Burying an oily side chain pays, but stripping water from a charged one costs unless a polar partner takes its place. Our target, a PCRF domain-containing protein, poses both problems at once, with a mostly helical site where aromatic rings lie among acids and lysines. The binder is an antibody Fv. Every structure and binding outcome here comes from a model, and none from an experiment.

Target: MVVTVDDIKAFEKLKLISQIAPVKERISSFERKHGCRLKAFEERLKQLPEDFERWDDFIEWKAYADSLKDLESRLKKIEDATDFRIAPG

Starting Fv: VH: QVQLVQSGAEVKKPGSSVKVSCKASGGSIRNSMVSWVRQAPGQGLEWMGWIHSFVSRTNYAQKFQGRVIITADESSNTAYMELNSLKSEDTAVYYCAKEGRGGRPGGPRRGTPAFGIWGQGTMVTVSS VL: DIVLTQTPLSLPVSLGDQASISCRSSQSLSPSNGAMYFHWYLQKPGQSPKLLIYKVSERASGVPDRFSGSGSGTDFTLKISRVEAEDLGVYFCSQNLTPSNLTFGAGTKLELK

This is the structural model for those sequences.
Amino acid sequence: MVVTVDDIKAFEKLKLISQIAPVKERISSFERKHGCRLKAFEERLKQLPEDFERWDDFIEWKAYADSLKDLESRLKKIEDATDFRIAPG
Amino acid sequence: QVQLVQSGAEVKKPGSSVKVSCKASGGSIRNSMVSWVRQAPGQGLEWMGWIHSFVSRTNYAQKFQGRVIITADESSNTAYMELNSLKSEDTAVYYCAKEGRGGRPGGPRRGTPAFGIWGQGTMVTVSS
Amino acid sequence: DIVLTQTPLSLPVSLGDQASISCRSSQSLSPSNGAMYFHWYLQKPGQSPKLLIYKVSERASGVPDRFSGSGSGTDFTLKISRVEAEDLGVYFCSQNLTPSNLTFGAGTKLELK
Repeated sequence: MVVTVDDIKAFEKLKLISQIAPVKERISSFERKHGCRLKAFEERLKQLPEDFERWDDFIEWKAYADSLKDLESRLKKIEDATDFRIAPG
Repeated sequence: QVQLVQSGAEVKKPGSSVKVSCKASGGSIRNSMVSWVRQAPGQGLEWMGWIHSFVSRTNYAQKFQGRVIITADESSNTAYMELNSLKSEDTAVYYCAKEGRGGRPGGPRRGTPAFGIWGQGTMVTVSS
Repeated sequence: DIVLTQTPLSLPVSLGDQASISCRSSQSLSPSNGAMYFHWYLQKPGQSPKLLIYKVSERASGVPDRFSGSGSGTDFTLKISRVEAEDLGVYFCSQNLTPSNLTFGAGTKLELK
């Protein structure tokens, strides 16, 4: 069985999509809980009294947001590499 | 196992500043609070402040607000505490302490910070 | 600031005794979210403090079950069912109800009589 570059790309893309889905769900749960996006929540924390529940939510939410950025960047690199490599025919 | 190793003892004159380092090994300082606590000779423990470098936040005890600066350098895995305008009553052992439940790695991050990992302490003597 | 008052300040014991240390907070440490913001530390002679009990009653890793913590609101207790030589030192209670206001009790010295 011959494994092509296109086969490897398709597998890596599917793997990344499957990792992205639960990360997006956790982020959405924080957005629903607090009624805002992460950046607005961060600004809200600067104006509110310190509270460990909000503190813990912010730390976890930021960790998931950073992970999502990394995963989406890796997915885009796979997609962009396809566009570069398909010129000859 | 996470360990915290602090810089050596210092002797300072009144009015000067001191900067104590706290280098972590076996784990990152990025993902938890790092606190500074001091103990004057024969006295109890006094919290000075903390830093959480992942979220770029610091908090200082009101007594030290304006005199203490707590920072972290993630590339060297080191936290720092600088205390300015030193007086003789600042003579103490200064500890760094990291959030944890007695050295258990990967424990829950939620709830109140309890300091399970402590540096060995740094004696700072302020005398004329 | 939240003041923690420990009693007694000195507790002379014989090995094998039961020991009990009290800590009283000037404010309730049981906020509406149910989290517990109260901990115990032990500092043995010449050593750094060591976390003993967190969240009122949870033993830190490696802490033997002869140590137990209890309490709520303003009144907290640390008990040692059978004192051993390695238990000697100064016990500090601690609260961190908010991130900007962490305080310690004055300490209780557990020592041989």

Numbering runs sequentially along each chain. Binder residues carry VH or VL, and unprefixed residues belong to the target. At the outset, CDR-H2 covers Trp55 and its helical neighbours, CDR-H3 reaches Phe52, Asp56, Asp57 and Glu60, and VL meets Glu50 and Phe52. This design is the current lead until a variant beats it.

Does VH p.Asn59Asp + VL p.Pro99Leu outperform the current lead?

Prediction: No, it is on par, and the lead stays. VH Asn59 in CDR-H2 only grazes Glu50, and aspartate makes no steady contact. In CDR-L3, VL Pro99 rests against Glu50 and Phe52. Leucine keeps Phe52, adds Trp55 and forms a backbone hydrogen bond with Glu50, so it seems a plausible nonpolar substitute.

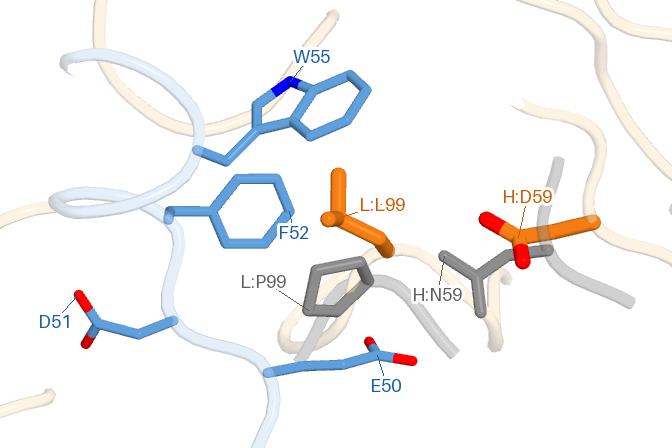
VL p.Pro99Leu + VH p.Asn59Asp near target Glu50, Asp51, Phe52 and Trp55, with old side chains gray, new ones orange and target residues blue. Only one of the repeated predictions is pictured each time, with dashes for its possible hydrogen bonds; the discussion ignores those that don't recur across predictions.

Suppose we introduce VH p.Arg110Ser + p.Pro113Gly. What happens?

Prediction: Binding decreases, and we keep the lead. In CDR-H3, VH Arg110 forms salt bridges with Asp57 and Glu60, while VH Pro113 leans on Phe52. The variant cannot be placed reliably, so its contacts are unknown. Lost charge pairing or a floppier loop could be responsible.

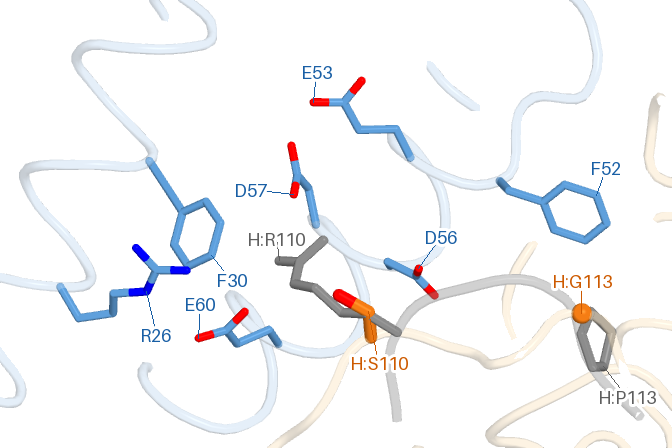
VH p.Arg110Ser + p.Pro113Gly near target Phe52, Asp56, Asp57 and Glu60.

Does VL p.Met36Thr leave binding intact?

Prediction: Yes, and it improves it, making this the current lead. Neither side chain at this CDR-L1 position steadily touches the target. Nearby, however, VL Asn33 now meets Glu53 and hydrogen-bonds to Asp56, and VL Thr98 hydrogen-bonds to Glu50, although VH Arg110 loses its packing against Asp57. The smaller residue may let the VL loops settle closer to the acids.

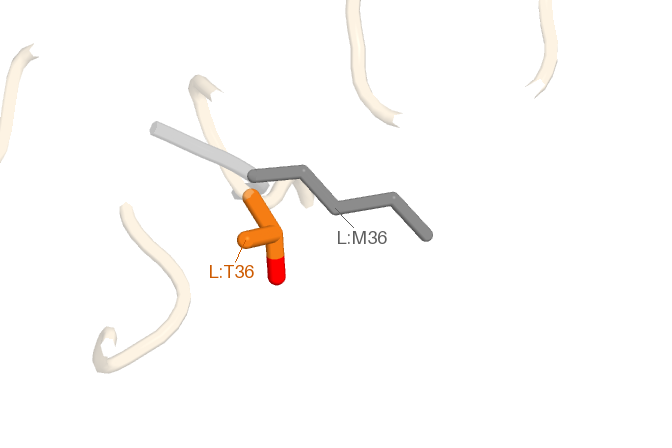
VL p.Met36Thr, with no target residue near enough to draw.

Does VH p.Pro105Leu + VL p.Leu102Ile improve, impair or maintain binding?

Prediction: It likely improves it, and both mutations carry forward. These positions, in CDR-H3 and CDR-L3 respectively, make no steady target contact before or after. A change in loop shape is conceivable, but the contacts do not explain the gain, and neither mutation can claim it alone.

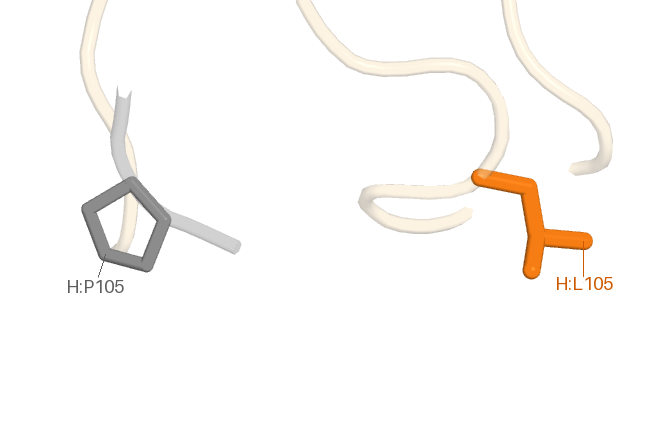
VH p.Pro105Leu, with the old binder laid onto the new pose and no target residue in range.

Is it true that VH p.Arg109Tyr + p.Arg110Glu leaves binding unaffected?

Prediction: No, binding drops, so the lead stands. VH Arg109 has no steady partner, and tyrosine merely brushes Glu60. Glutamate at VH 110 gives up the salt bridges to Asp57 and Glu60. VH Pro113 also leaves Phe52, and VL Thr98 loses its hydrogen bond to Glu50. Making CDR-H3 less positive probably suits this acidic surface poorly.

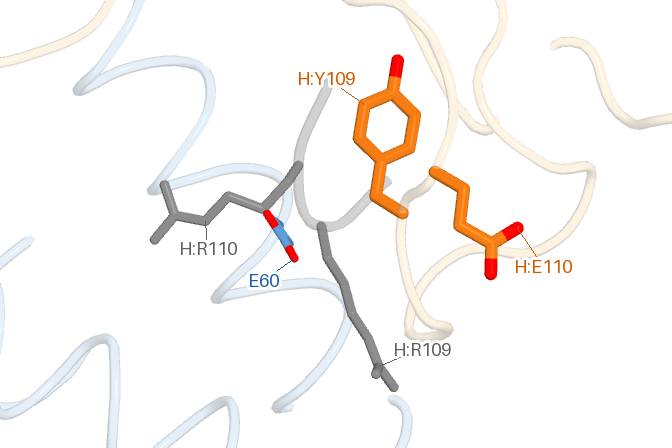
VH p.Arg109Tyr + p.Arg110Glu near target Glu60, with the old binder laid onto the new pose.

Would VH p.Phe54Leu tighten or loosen the grip?

Prediction: Probably neither, and the lead is unchanged. In CDR-H2, VH Phe54 lies against Ile59, Lys62 and Ala63. Leucine keeps the latter two, while VH Arg30 gains a salt bridge to Asp66 but also approaches the like charge of Lys62. An aromatic ring appears unnecessary here.

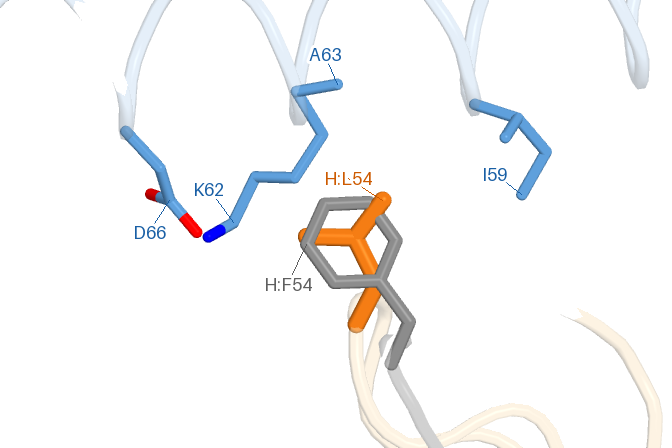
VH p.Phe54Leu beside target Ile59, Lys62, Ala63 and Asp66.

Is VL p.Pro99Tyr + p.Ser100Asn a better binder than the current lead?

Prediction: No, it falls far short and is set aside. In the lead, VL Pro99 now nestles among Glu50, Asp51, Phe52 and Trp55, and VL Ser100 hydrogen-bonds to Glu50, including through the backbone. Tyrosine keeps only the aromatic contacts, asparagine touches Glu50 without those bonds, and VL Asn96 loses Phe52. Together, the larger residues seem to spoil a close fit.

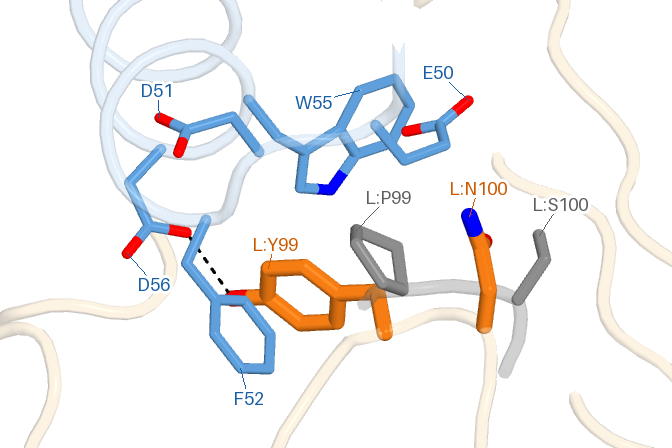
VL p.Pro99Tyr + p.Ser100Asn near target Glu50, Asp51, Phe52 and Trp55.

What happens if we make VL p.Pro31Asp + p.Asn96Arg?

Prediction: Binding increases, and this becomes the current lead. VL 31, in CDR-L1, has no steady target contact with either residue. VL 96, in CDR-L3, rests on Phe52 with both. Arginine can lay its flat, positive end against a ring and may suit the acidic surroundings, but unchanged contacts cannot tell us which mutation helps.

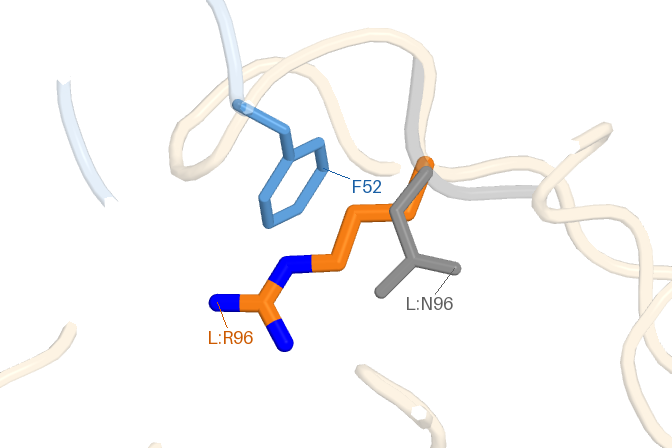
VL p.Asn96Arg beside target Phe52.

Does binding survive VL p.Pro99Tyr + p.Ser100Arg?

Prediction: It is severely impaired, and the lead stays. Arginine replaces serine's hydrogen bonds to Glu50 with a salt bridge. Tyrosine touches Glu50 and Trp55 but loses proline's hold on Asp51 and Phe52. Apparently an attractive charge pair cannot make up for the altered CDR-L3 fit.

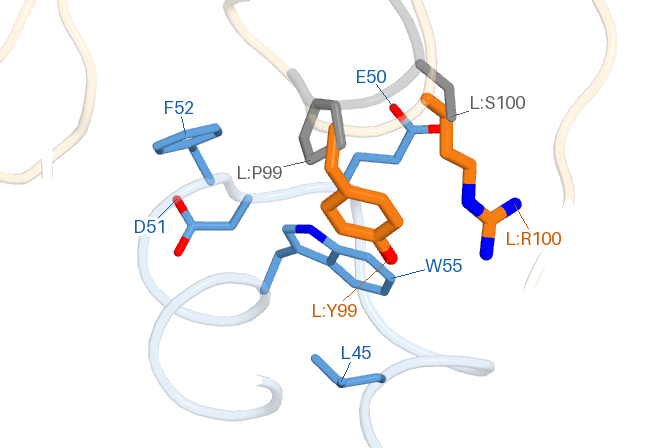
VL p.Pro99Tyr + p.Ser100Arg near target Glu50, Asp51, Phe52 and Trp55.

What is your estimate for VL p.Pro99Asn alone: improved, impaired or maintained?

Prediction: Likely much impaired, so proline stays. Asparagine hydrogen-bonds with Glu50 but abandons Asp51, Phe52 and Trp55. The whole pose shifts, pulling VH Phe54 off Lys62 and Ala63 and bringing VH Arg57 to the backbone of Leu45 and Leu48. Since leucine is tolerated in an earlier pair, VL 99 seems to favor a modestly sized nonpolar residue.

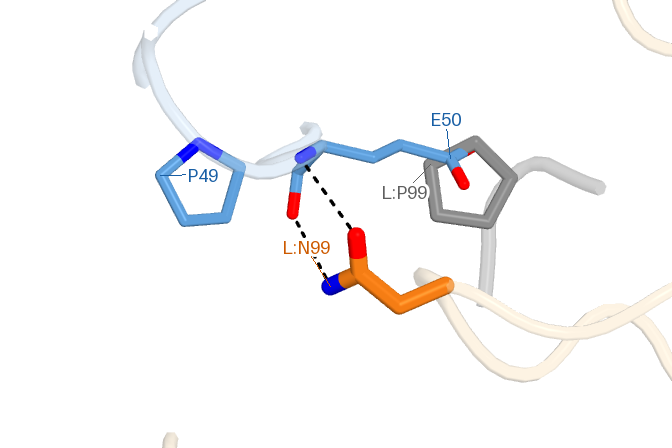
VL p.Pro99Asn near target Pro49 and Glu50, with the old binder laid onto the new pose.

Would binding be unaffected by VL p.Arg96Tyr?

Prediction: No, it drops sharply, and we retain arginine. Both side chains lie against Phe52, and VL Asn33 even gains a hydrogen bond to Glu53, so the contacts do not account for the loss. This single mutation shows that the residue at VL 96 matters in the model, perhaps through its charge or flexible reach.

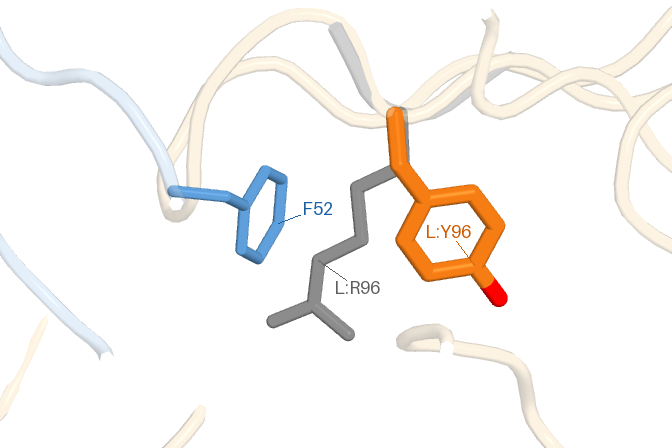
VL p.Arg96Tyr beside target Phe52.

Does VH p.Arg57Tyr + VL p.Tyr37Val make the grip tighter or looser?

Prediction: Likely neither, and the lead holds. VH Arg57 in CDR-H2 rests on Trp55. Tyrosine keeps that contact, reaches Phe58 and hydrogen-bonds to Glu42. Meanwhile, shrinking VL Tyr37 in CDR-L1 to valine nearly removes its contact with Phe52. A gain and a loss may be cancelling.

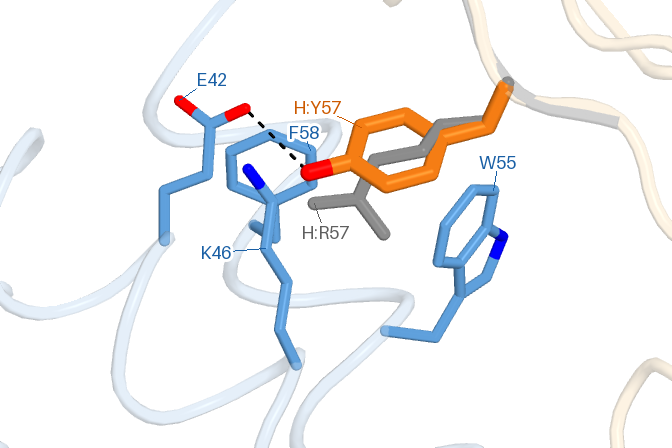
VH p.Arg57Tyr near target Glu42, Lys46, Trp55 and Phe58.

Can we say that VH p.Arg109Met outperforms the current lead?

Prediction: No, performance is level, and the lead remains. Arginine has no steady target contact, and methionine only skims Ile59. This charge seems dispensable, which points to glutamate at VH 110, without proving it, as the trouble in the earlier pair.

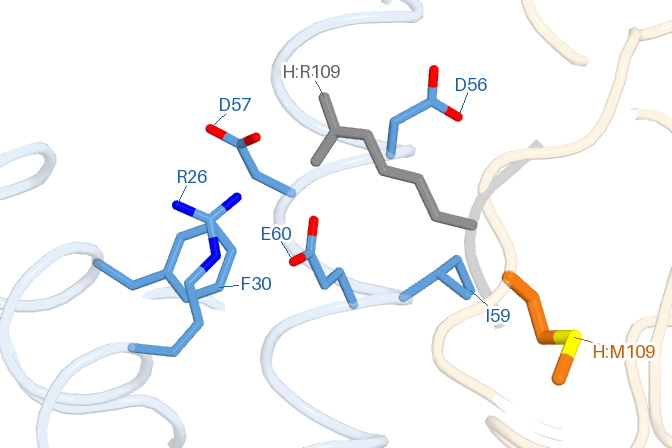
VH p.Arg109Met near target Asp56, Asp57, Ile59 and Glu60.

Now take VL p.Leu97Tyr + p.Thr98Gly. How does binding respond?

Prediction: It decreases, and neither mutation is kept. VL 97 in CDR-L3 hardly reaches Phe52 as either leucine or tyrosine. Glycine removes the hydrogen bond and packing that VL Thr98 offers Glu50. VH Asn59 picks up a bond to that acid, but seemingly not enough to compensate.

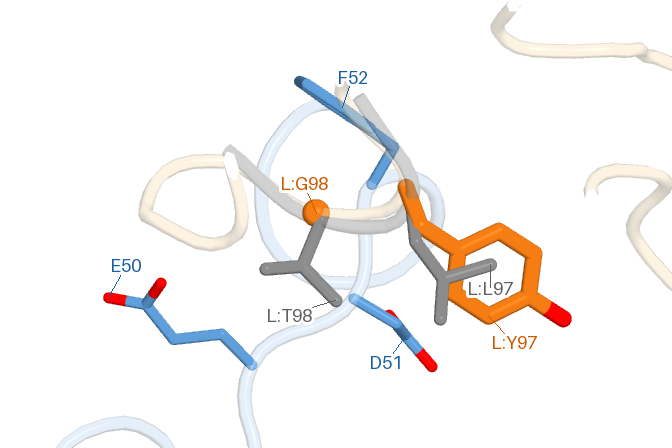
VL p.Leu97Tyr + p.Thr98Gly near target Glu50, Asp51 and Phe52.

Is binding preserved with VL p.Arg96Asn + p.Ile102Leu?

Prediction: No, it is greatly weakened, and the lead stands. Both mutations restore starting residues. Asparagine still touches Phe52 and VL 102 still has no steady contact, but VL Thr98 lets go of Glu50. The result fits a preference for arginine at VL 96, although the second reversion may contribute.

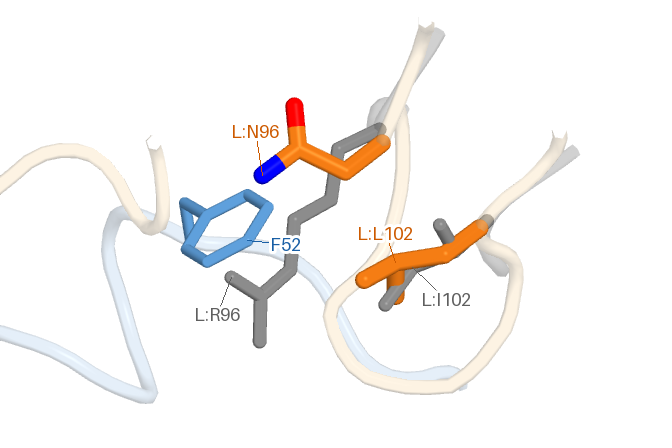
VL p.Arg96Asn + p.Ile102Leu with target Phe52.

On the current lead, does VH p.Phe54Leu improve, impair or maintain binding?

Prediction: It likely maintains it, so phenylalanine stays. Both residues now cover just Lys62 and Ala63, and VH Arg30 again pairs with Asp66 while nearing Lys62. Either hydrophobic side chain seems to serve.

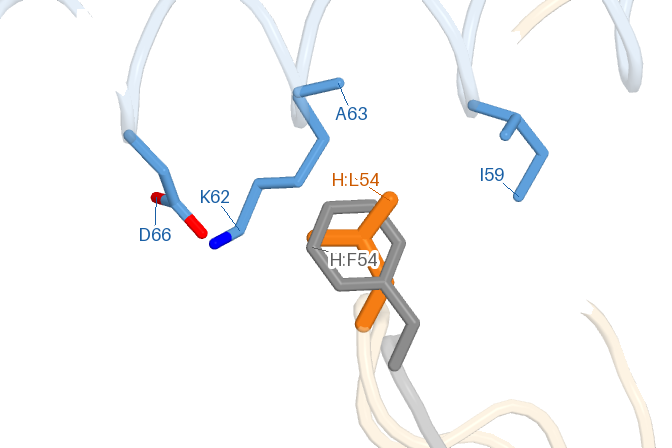
VH p.Phe54Leu with target Ile59, Lys62, Ala63 and Asp66.

Does VH p.His52Lys + VL p.Ser100Asp leave binding as it is?

Prediction: No, it drops steeply, and the lead is retained. VH His52 in CDR-H2 sits on Trp55 and Ile59, and VL Ser100 hydrogen-bonds to Glu50. The variant has no dependable pose, so we can only infer the cause: lysine would put a charge on an oily patch, and aspartate would face another acid.

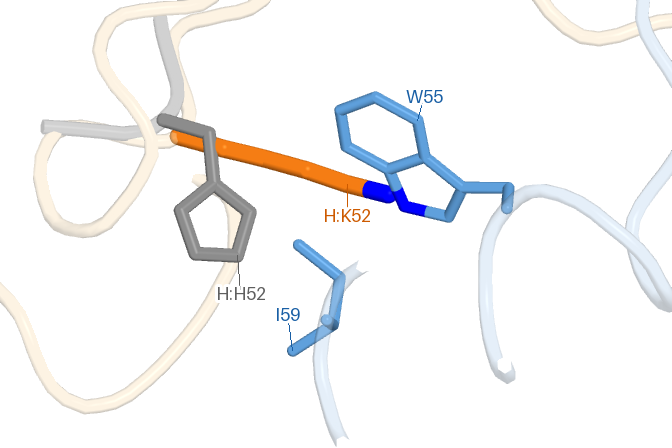
VH p.His52Lys near target Trp55 and Ile59, with the variant laid onto the earlier design's pose.

The best design overall therefore carries VH p.Pro105Leu and VL p.Pro31Asp + p.Met36Thr + p.Asn96Arg + p.Leu102Ile. It is predicted to bind far better than the start, with moderate confidence in the modelled interface.

Final Fv: VH: QVQLVQSGAEVKKPGSSVKVSCKASGGSIRNSMVSWVRQAPGQGLEWMGWIHSFVSRTNYAQKFQGRVIITADESSNTAYMELNSLKSEDTAVYYCAKEGRGGRLGGPRRGTPAFGIWGQGTMVTVSS VL: DIVLTQTPLSLPVSLGDQASISCRSSQSLSDSNGATYFHWYLQKPGQSPKLLIYKVSERASGVPDRFSGSGSGTDFTLKISRVEAEDLGVYFCSQRLTPSNITFGAGTKLELK

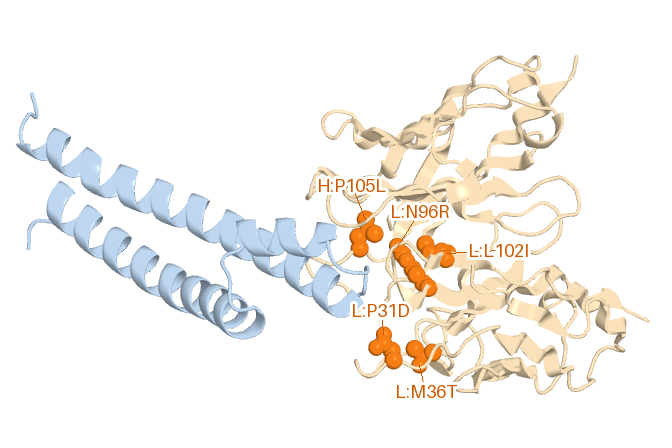
The final complex, with the target pale blue, the binder pale orange and side chains that differ from the start as orange spheres.

So what does this target want? The predictions favor close cover of its exposed rings. VH Met33, Trp50, His52, Val55 and Arg57 surround Trp55, while VH Pro113 and VL Tyr37, Arg96 and Pro99 gather on Phe52. They favor a compact nonpolar residue at VL 99, arginine at VL 96, and small hydrogen-bonding residues, VL Thr98 and Ser100, facing Glu50. VH 54 accepts phenylalanine or leucine over Lys62 and Ala63. Positions outside the contact surface also count, as threonine at VL 36 shows.

The predictions disfavor asparagine at VL 99 and tyrosine at VL 96. From paired mutations, they more tentatively warn against tyrosine at VL 99, glycine at VL 98, larger or charged residues at VL 100, lysine at VH 52, and replacing VH Arg110, even though that arginine is not among the final design's steady contacts. Throughout, a new hydrogen bond or salt bridge is no guarantee of better predicted binding when the fit around Glu50, Phe52 and Trp55 is disturbed.